# Mutating a minibinder against 2,4-dihydroxyhept-2-ene-1,7-dioic acid aldolase

The target was 2,4-dihydroxyhept-2-ene-1,7-dioic acid aldolase from Alphaproteobacteria.

Target sequence: MKISESRVETQNAGRYLAQLCKHFAHKLPVELDDTVGSIAFSIGICRLEAQPAALLMRCESPDAAALDQLQTVIADHVARFGWREAPEIVWRSR

Starting minibinder: SEEIRREVREFYNRFKNKEGLNESQKLELFRRFGEKVRARGESEEFLDQLPDVFFDVVEEMQQQ

Computed backbone of the complex, before any changes:
Amino acid sequence: MKISESRVETQNAGRYLAQLCKHFAHKLPVELDDTVGSIAFSIGICRLEAQPAALLMRCESPDAAALDQLQTVIADHVARFGWREAPEIVWRSR
Amino acid sequence: SEEIRREVREFYNRFKNKEGLNESQKLELFRRFGEKVRARGESEEFLDQLPDVFFDVVEEMQQQ
């Protein structure tokens, strides 16, 4: 199991969490409970938590290639929803 | 609204080709569209939801 995490500094974490979950809920299993959510992809799972000043993201995949794909998908969507502030997204392996 | 969805369709059709656009190109196109909408003085709440409208419409057009 390969794991990466990102802490995205933003005042908009709650909105990003909601938009990510809403977007994927039509196609994938999604859980959203207040400030915590998860999105289950075929290539892994993305777990999210919205805090007042940060969006915490954790991707878990069976291998490095799947992890890279999952990170890219998540980052692309955060970039869509955050188009005005352009939040910096940095992934760190665990 | 249906008016903004129509504007998205007209805007996207200017760049439509047989091969379509990749994700990076769609995001750049959205940013151009978004800045035009922002310049009209729309509320922050409206602007926050604009990506959902834009990408929903684009996906619908690609299915047709």

However plausible they seem, all structures and binding effects here were computed, not measured.

## 1. E23N

The binder mutation E23N, in helix 2, was predicted to be harmless, and the starting design remained the incumbent. Glutamate had formed a salt bridge with target R80, whereas the shorter, neutral asparagine only grazed target D76 and R80. That bridge appeared to be dispensable.

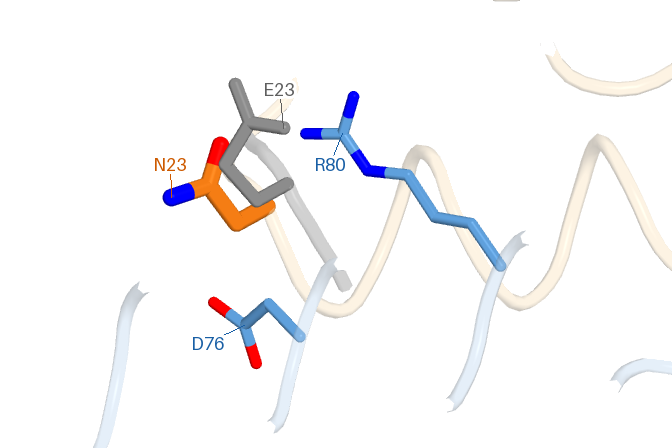
E23N beside target D76 and R80, with the old side chain gray, the new one orange and target residues blue. Dashes in these pictures mark polar contacts in a single prediction; the description keeps to bonds found in a majority of the models.

## 2. L27Y

L27Y, also in helix 2, ranked level with the incumbent and was not kept. Leucine had rested against target A79 and R80, and tyrosine retained only the R80 contact. The site seemed to have room for a ring but to gain nothing from it.

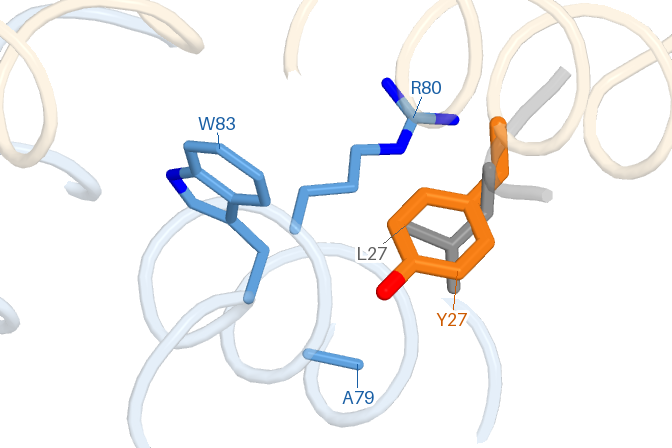
L27Y with target A79, R80 and W83.

## 3. F55Q

The helix 3 mutant F55Q was predicted to bind more weakly and was dropped. Phenylalanine had lain against target R80; glutamine hydrogen-bonded to it and touched target H23. Elsewhere, binder E44 traded its salt bridge to target R84 for packing. A flat ring may have suited the arginine better than a flexible amide did.

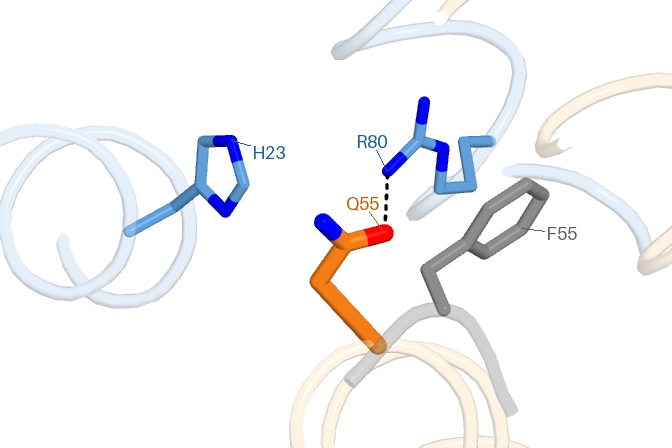
F55Q alongside target H23 and R80.

## 4. L27F and E35Y

Together, L27F and E35Y in helix 2 left the ranking about the same, so the incumbent stood. Phenylalanine preserved leucine's contacts with target A79 and R80, while binder position 35 hardly reached target W83 before or after. Binder R38 lost contact with target R84 at no evident cost.

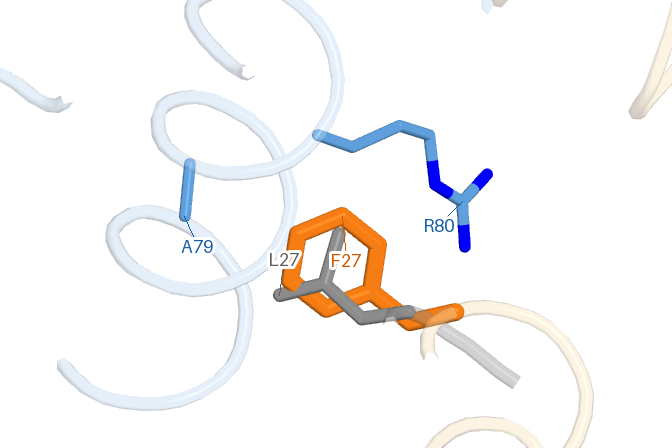
L27F next to target A79 and R80.

## 5. P51Y

P51Y, in helix 3, ranked far worse and was rejected. Proline had nestled against target R80, F81 and W83, but the mutant could not be placed reliably on the target. Tyrosine was probably too large for that space, though no dependable structure showed a clash.

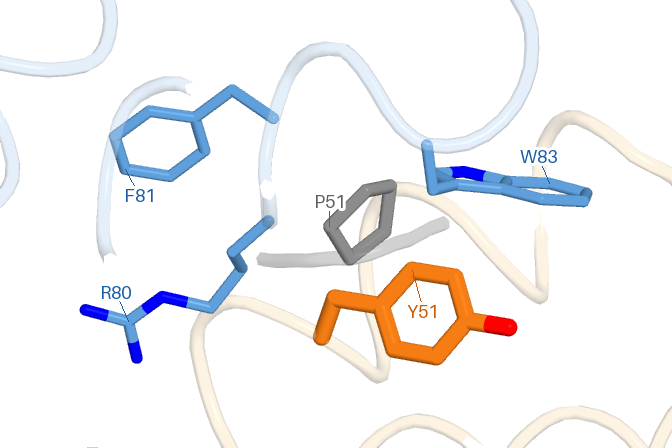
P51Y with target R80, F81 and W83.

## 6. L50W and D52V

The helix 3 pair L50W and D52V was predicted to be very harmful and was discarded. Leucine had only brushed target W83, and aspartate target Q19 and F81. The mutant's binding position was uncertain, and those light contacts did not explain the loss or identify the mutation responsible.

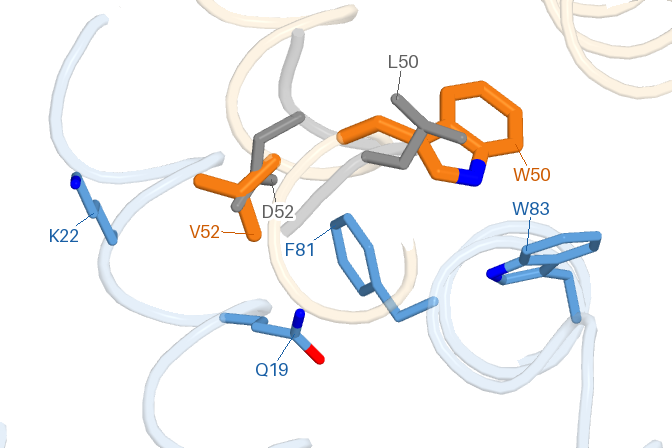
L50W and D52V with target Q19, K22, F81 and W83.

## 7. F30S

With F30S in helix 2, the design ranked worse, leaving the incumbent in place. Phenylalanine had packed against target W83, whereas serine made no lasting contact with the target. A small polar side chain presumably left part of the indole ring uncovered. Binder K26 also came near the similarly charged target R80.

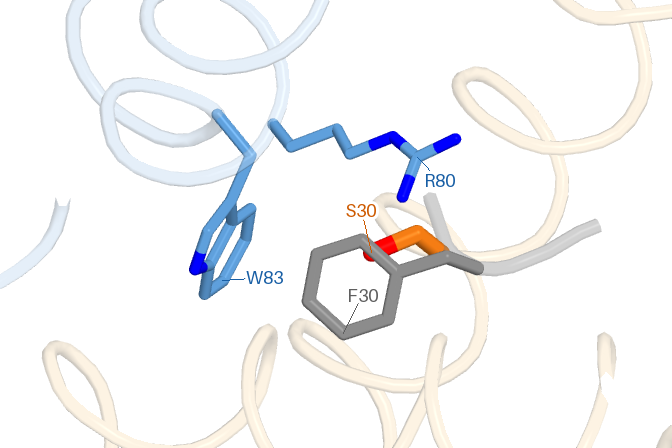
F30S near target R80 and W83.

## 8. G34S

G34S, in helix 2, was predicted to be harmful and was not adopted. Glycine had scarcely met target W83; serine pressed against it, while binder R38 stopped packing against target R84. The added contact may have been a poor one because it set a polar hydroxyl against a largely nonpolar ring.

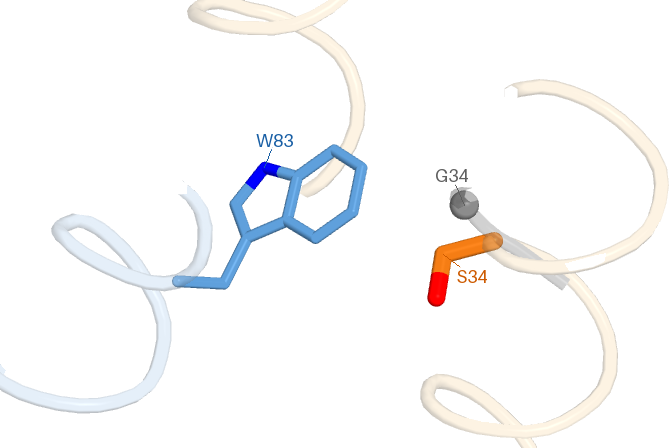
G34S beside target W83.

## 9. L27I and Q49D

Combining L27I in helix 2 with Q49D in helix 3 gave weaker predicted binding, and neither was kept. Isoleucine lost leucine's hold on target A79 and R80, while binder position 49 stayed at the fringe of target Q19. The lost packing, perhaps due to isoleucine's branching near the backbone, was a plausible cause, but neither mutation was tested alone.

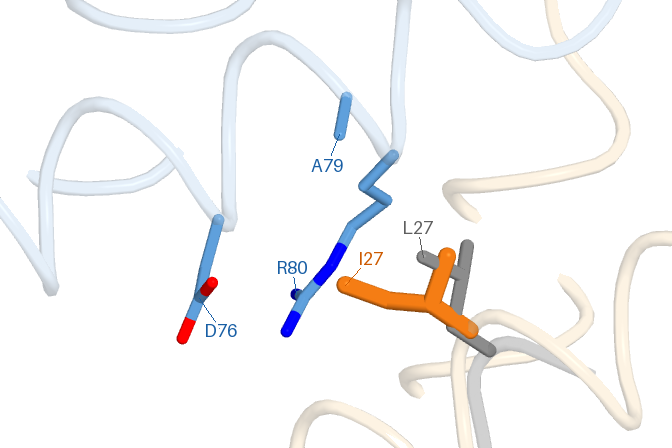
L27I with target D76, A79 and R80.

## 10. P51V

P51V ranked better and became the incumbent. Like proline, valine sat against target R80, F81 and W83. Among other shifts, binder D48 gained a hydrogen bond to target W83 as binder L47 lost one, and binder E23 met target D76. Valine may have offered a better nonpolar fit, or freed helix 3 from proline's constraint, without the bulk of tyrosine.

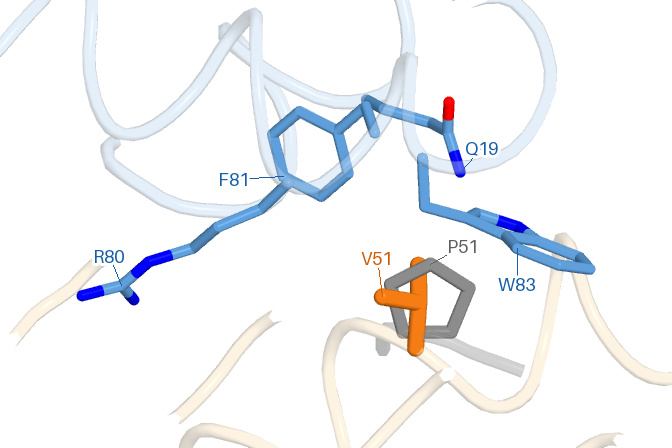
P51V with target Q19, R80, F81 and W83.

## 11. E23N and G34A

Added on top of P51V, E23N and G34A were predicted to be helpful, and both were carried forward. Asparagine gave up the salt bridge to target R80 but still touched target D76, no longer setting one negative charge beside another. Alanine reached target W83, where glycine had made no stable contact. Elsewhere, binder D52 gained a salt bridge to target R80.

Alanine's methyl group plausibly suited the indole better than serine's hydroxyl had. E23N alone had been neutral, but that was before P51V, so the credit could not be divided.

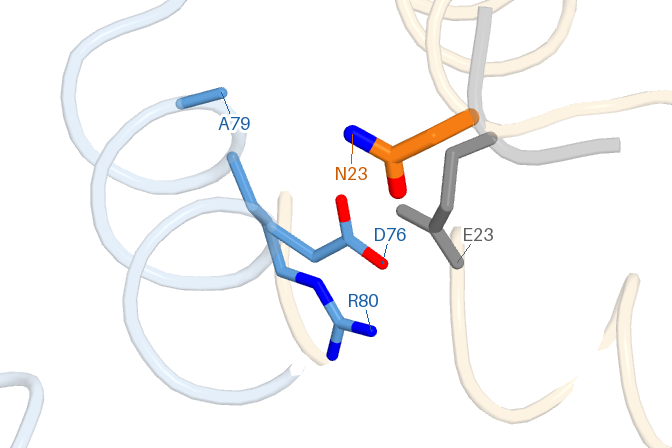
E23N near target D76, A79 and R80.

## 12. V51L and F55R

The mutant carrying V51L and F55R was predicted to bind far more weakly and was set aside. Valine had contacted target R80 and W83, and phenylalanine target R80; afterwards, no trustworthy complex emerged. Leucine may have crowded the site, or the new arginine may have repelled target R80.

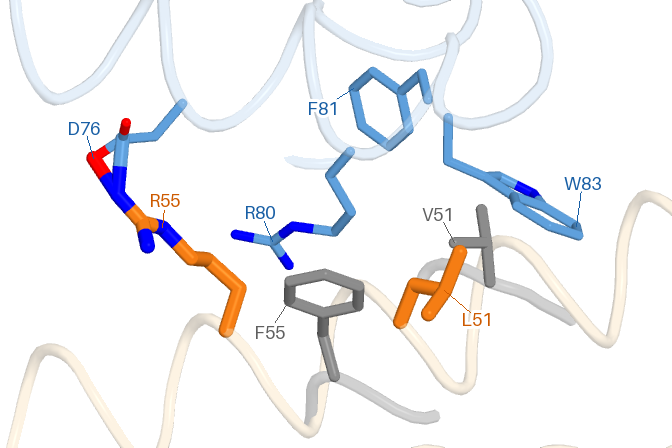
V51L and F55R with target D76, R80, F81 and W83.

## 13. A34L and R38E

A34L with R38E, both in helix 2, ranked far worse, so the incumbent stayed. Leucine still touched target W83, and glutamate replaced a like-charge pairing with a salt bridge to target R84. However, binder L27 lost target W83, and binder N23 lost target D76. The larger leucine may have displaced helix 2, outweighing the new bridge, although its effect was not isolated.

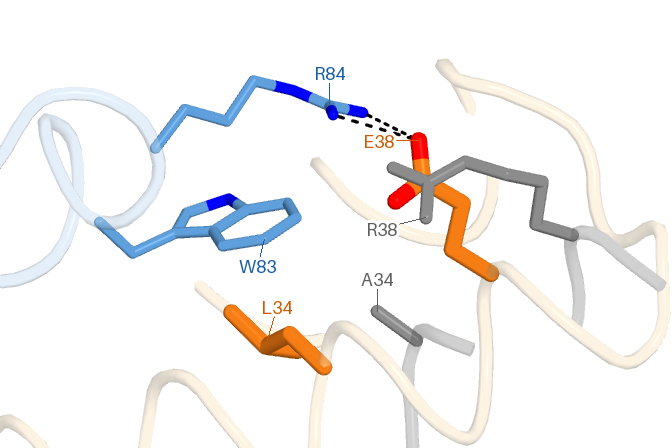
A34L and R38E beside target W83 and R84.

## 14. L47Q and F55W

In helix 3, L47Q and F55W were jointly predicted to be very harmful and were rejected. Leucine had lain against target W83 and phenylalanine against target R80, but the mutant had no reliable bound arrangement. Either added polarity beside the indole or added bulk beside the arginine could have been responsible.

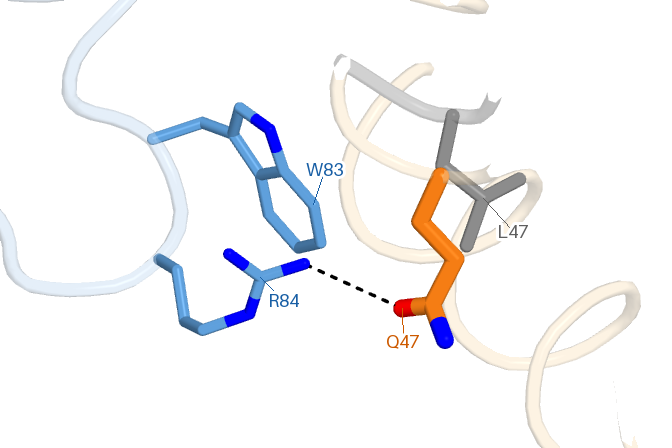
L47Q with target W83 and R84.

## 15. R31H and A34I

The helix 2 mutations R31H and A34I made the design rank far worse and were dropped. Arginine had hydrogen-bonded to the backbone of target W83, whereas histidine merely leaned on that residue. Isoleucine kept alanine's contact with target W83, but binder L27 lost its own, as in the A34L mutant. Crowding, the missing hydrogen bond or both may have caused the drop.

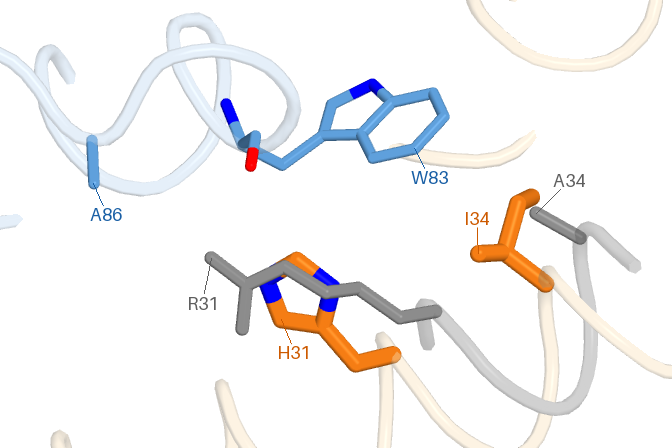
R31H and A34I near target W83 and A86.

## 16. E19S and S24A

E19S in a loop and S24A in helix 2 were together predicted to be harmless, and the incumbent was retained. Neither position held a steady contact with the target before or after, which fitted the essentially unchanged ranking.

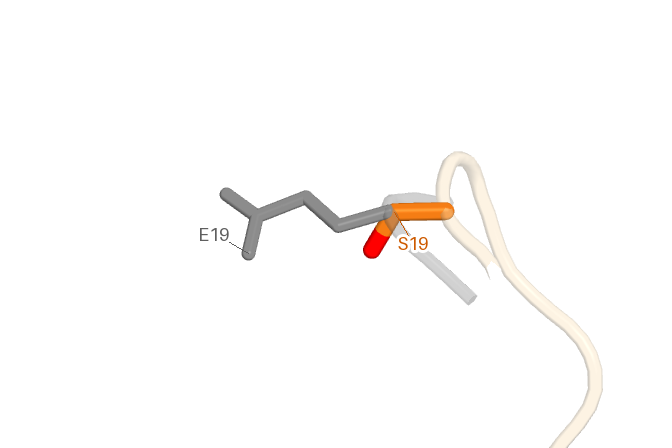
E19S, with no target residue near enough to draw.

## The final design and what the target favored

The best design was mutant 11, which carried E23N, G34A and P51V. It ranked far better than the start, and its interface was predicted with confidence.

Final sequence: SEEIRREVREFYNRFKNKEGLNNSQKLELFRRFAEKVRARGESEEFLDQLVDVFFDVVEEMQQQ

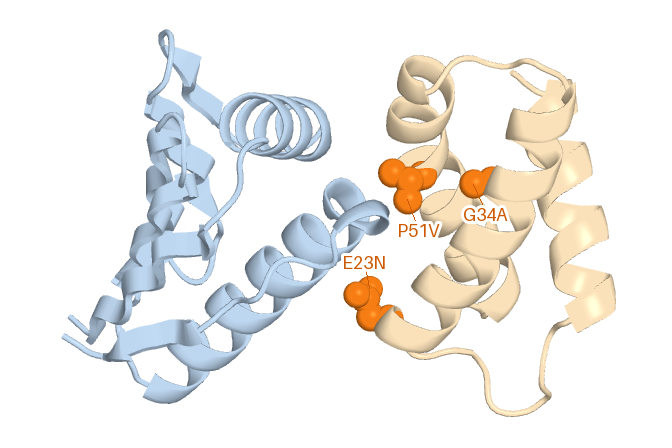
The final complex, with the target pale blue, the binder pale orange and side chains that differ from the start as orange spheres.

The predictions favored a close nonpolar fit around target W83, supplied by binder L27, F30, A34, L47 and V51. Compact side chains did best at two of these positions: alanine at 34 and valine at 51. Position 30 preferred phenylalanine to serine, and position 27 tolerated aromatic rings as well as leucine. Beside target R80, phenylalanine was the best residue tried at binder position 55.

Polar contacts surrounded this core. Binder E44, D48, D52 and E59 supplied acids for target R15, R80 and R84, binder R31 bonded to the backbone of target W83, and neutral binder N23 lay against target D76. Most of these contributions were never tested singly.

The predictions argued against polar replacements at binder positions 30, 34 and 55, and against a large ring at 51. Paired mutations also cast doubt on bulky side chains at 34, isoleucine at 27, glutamine at 47, leucine at 51, and arginine or tryptophan at 55. Overall, they favored preserving the core's fit over adding a hydrogen bond or salt bridge at its expense.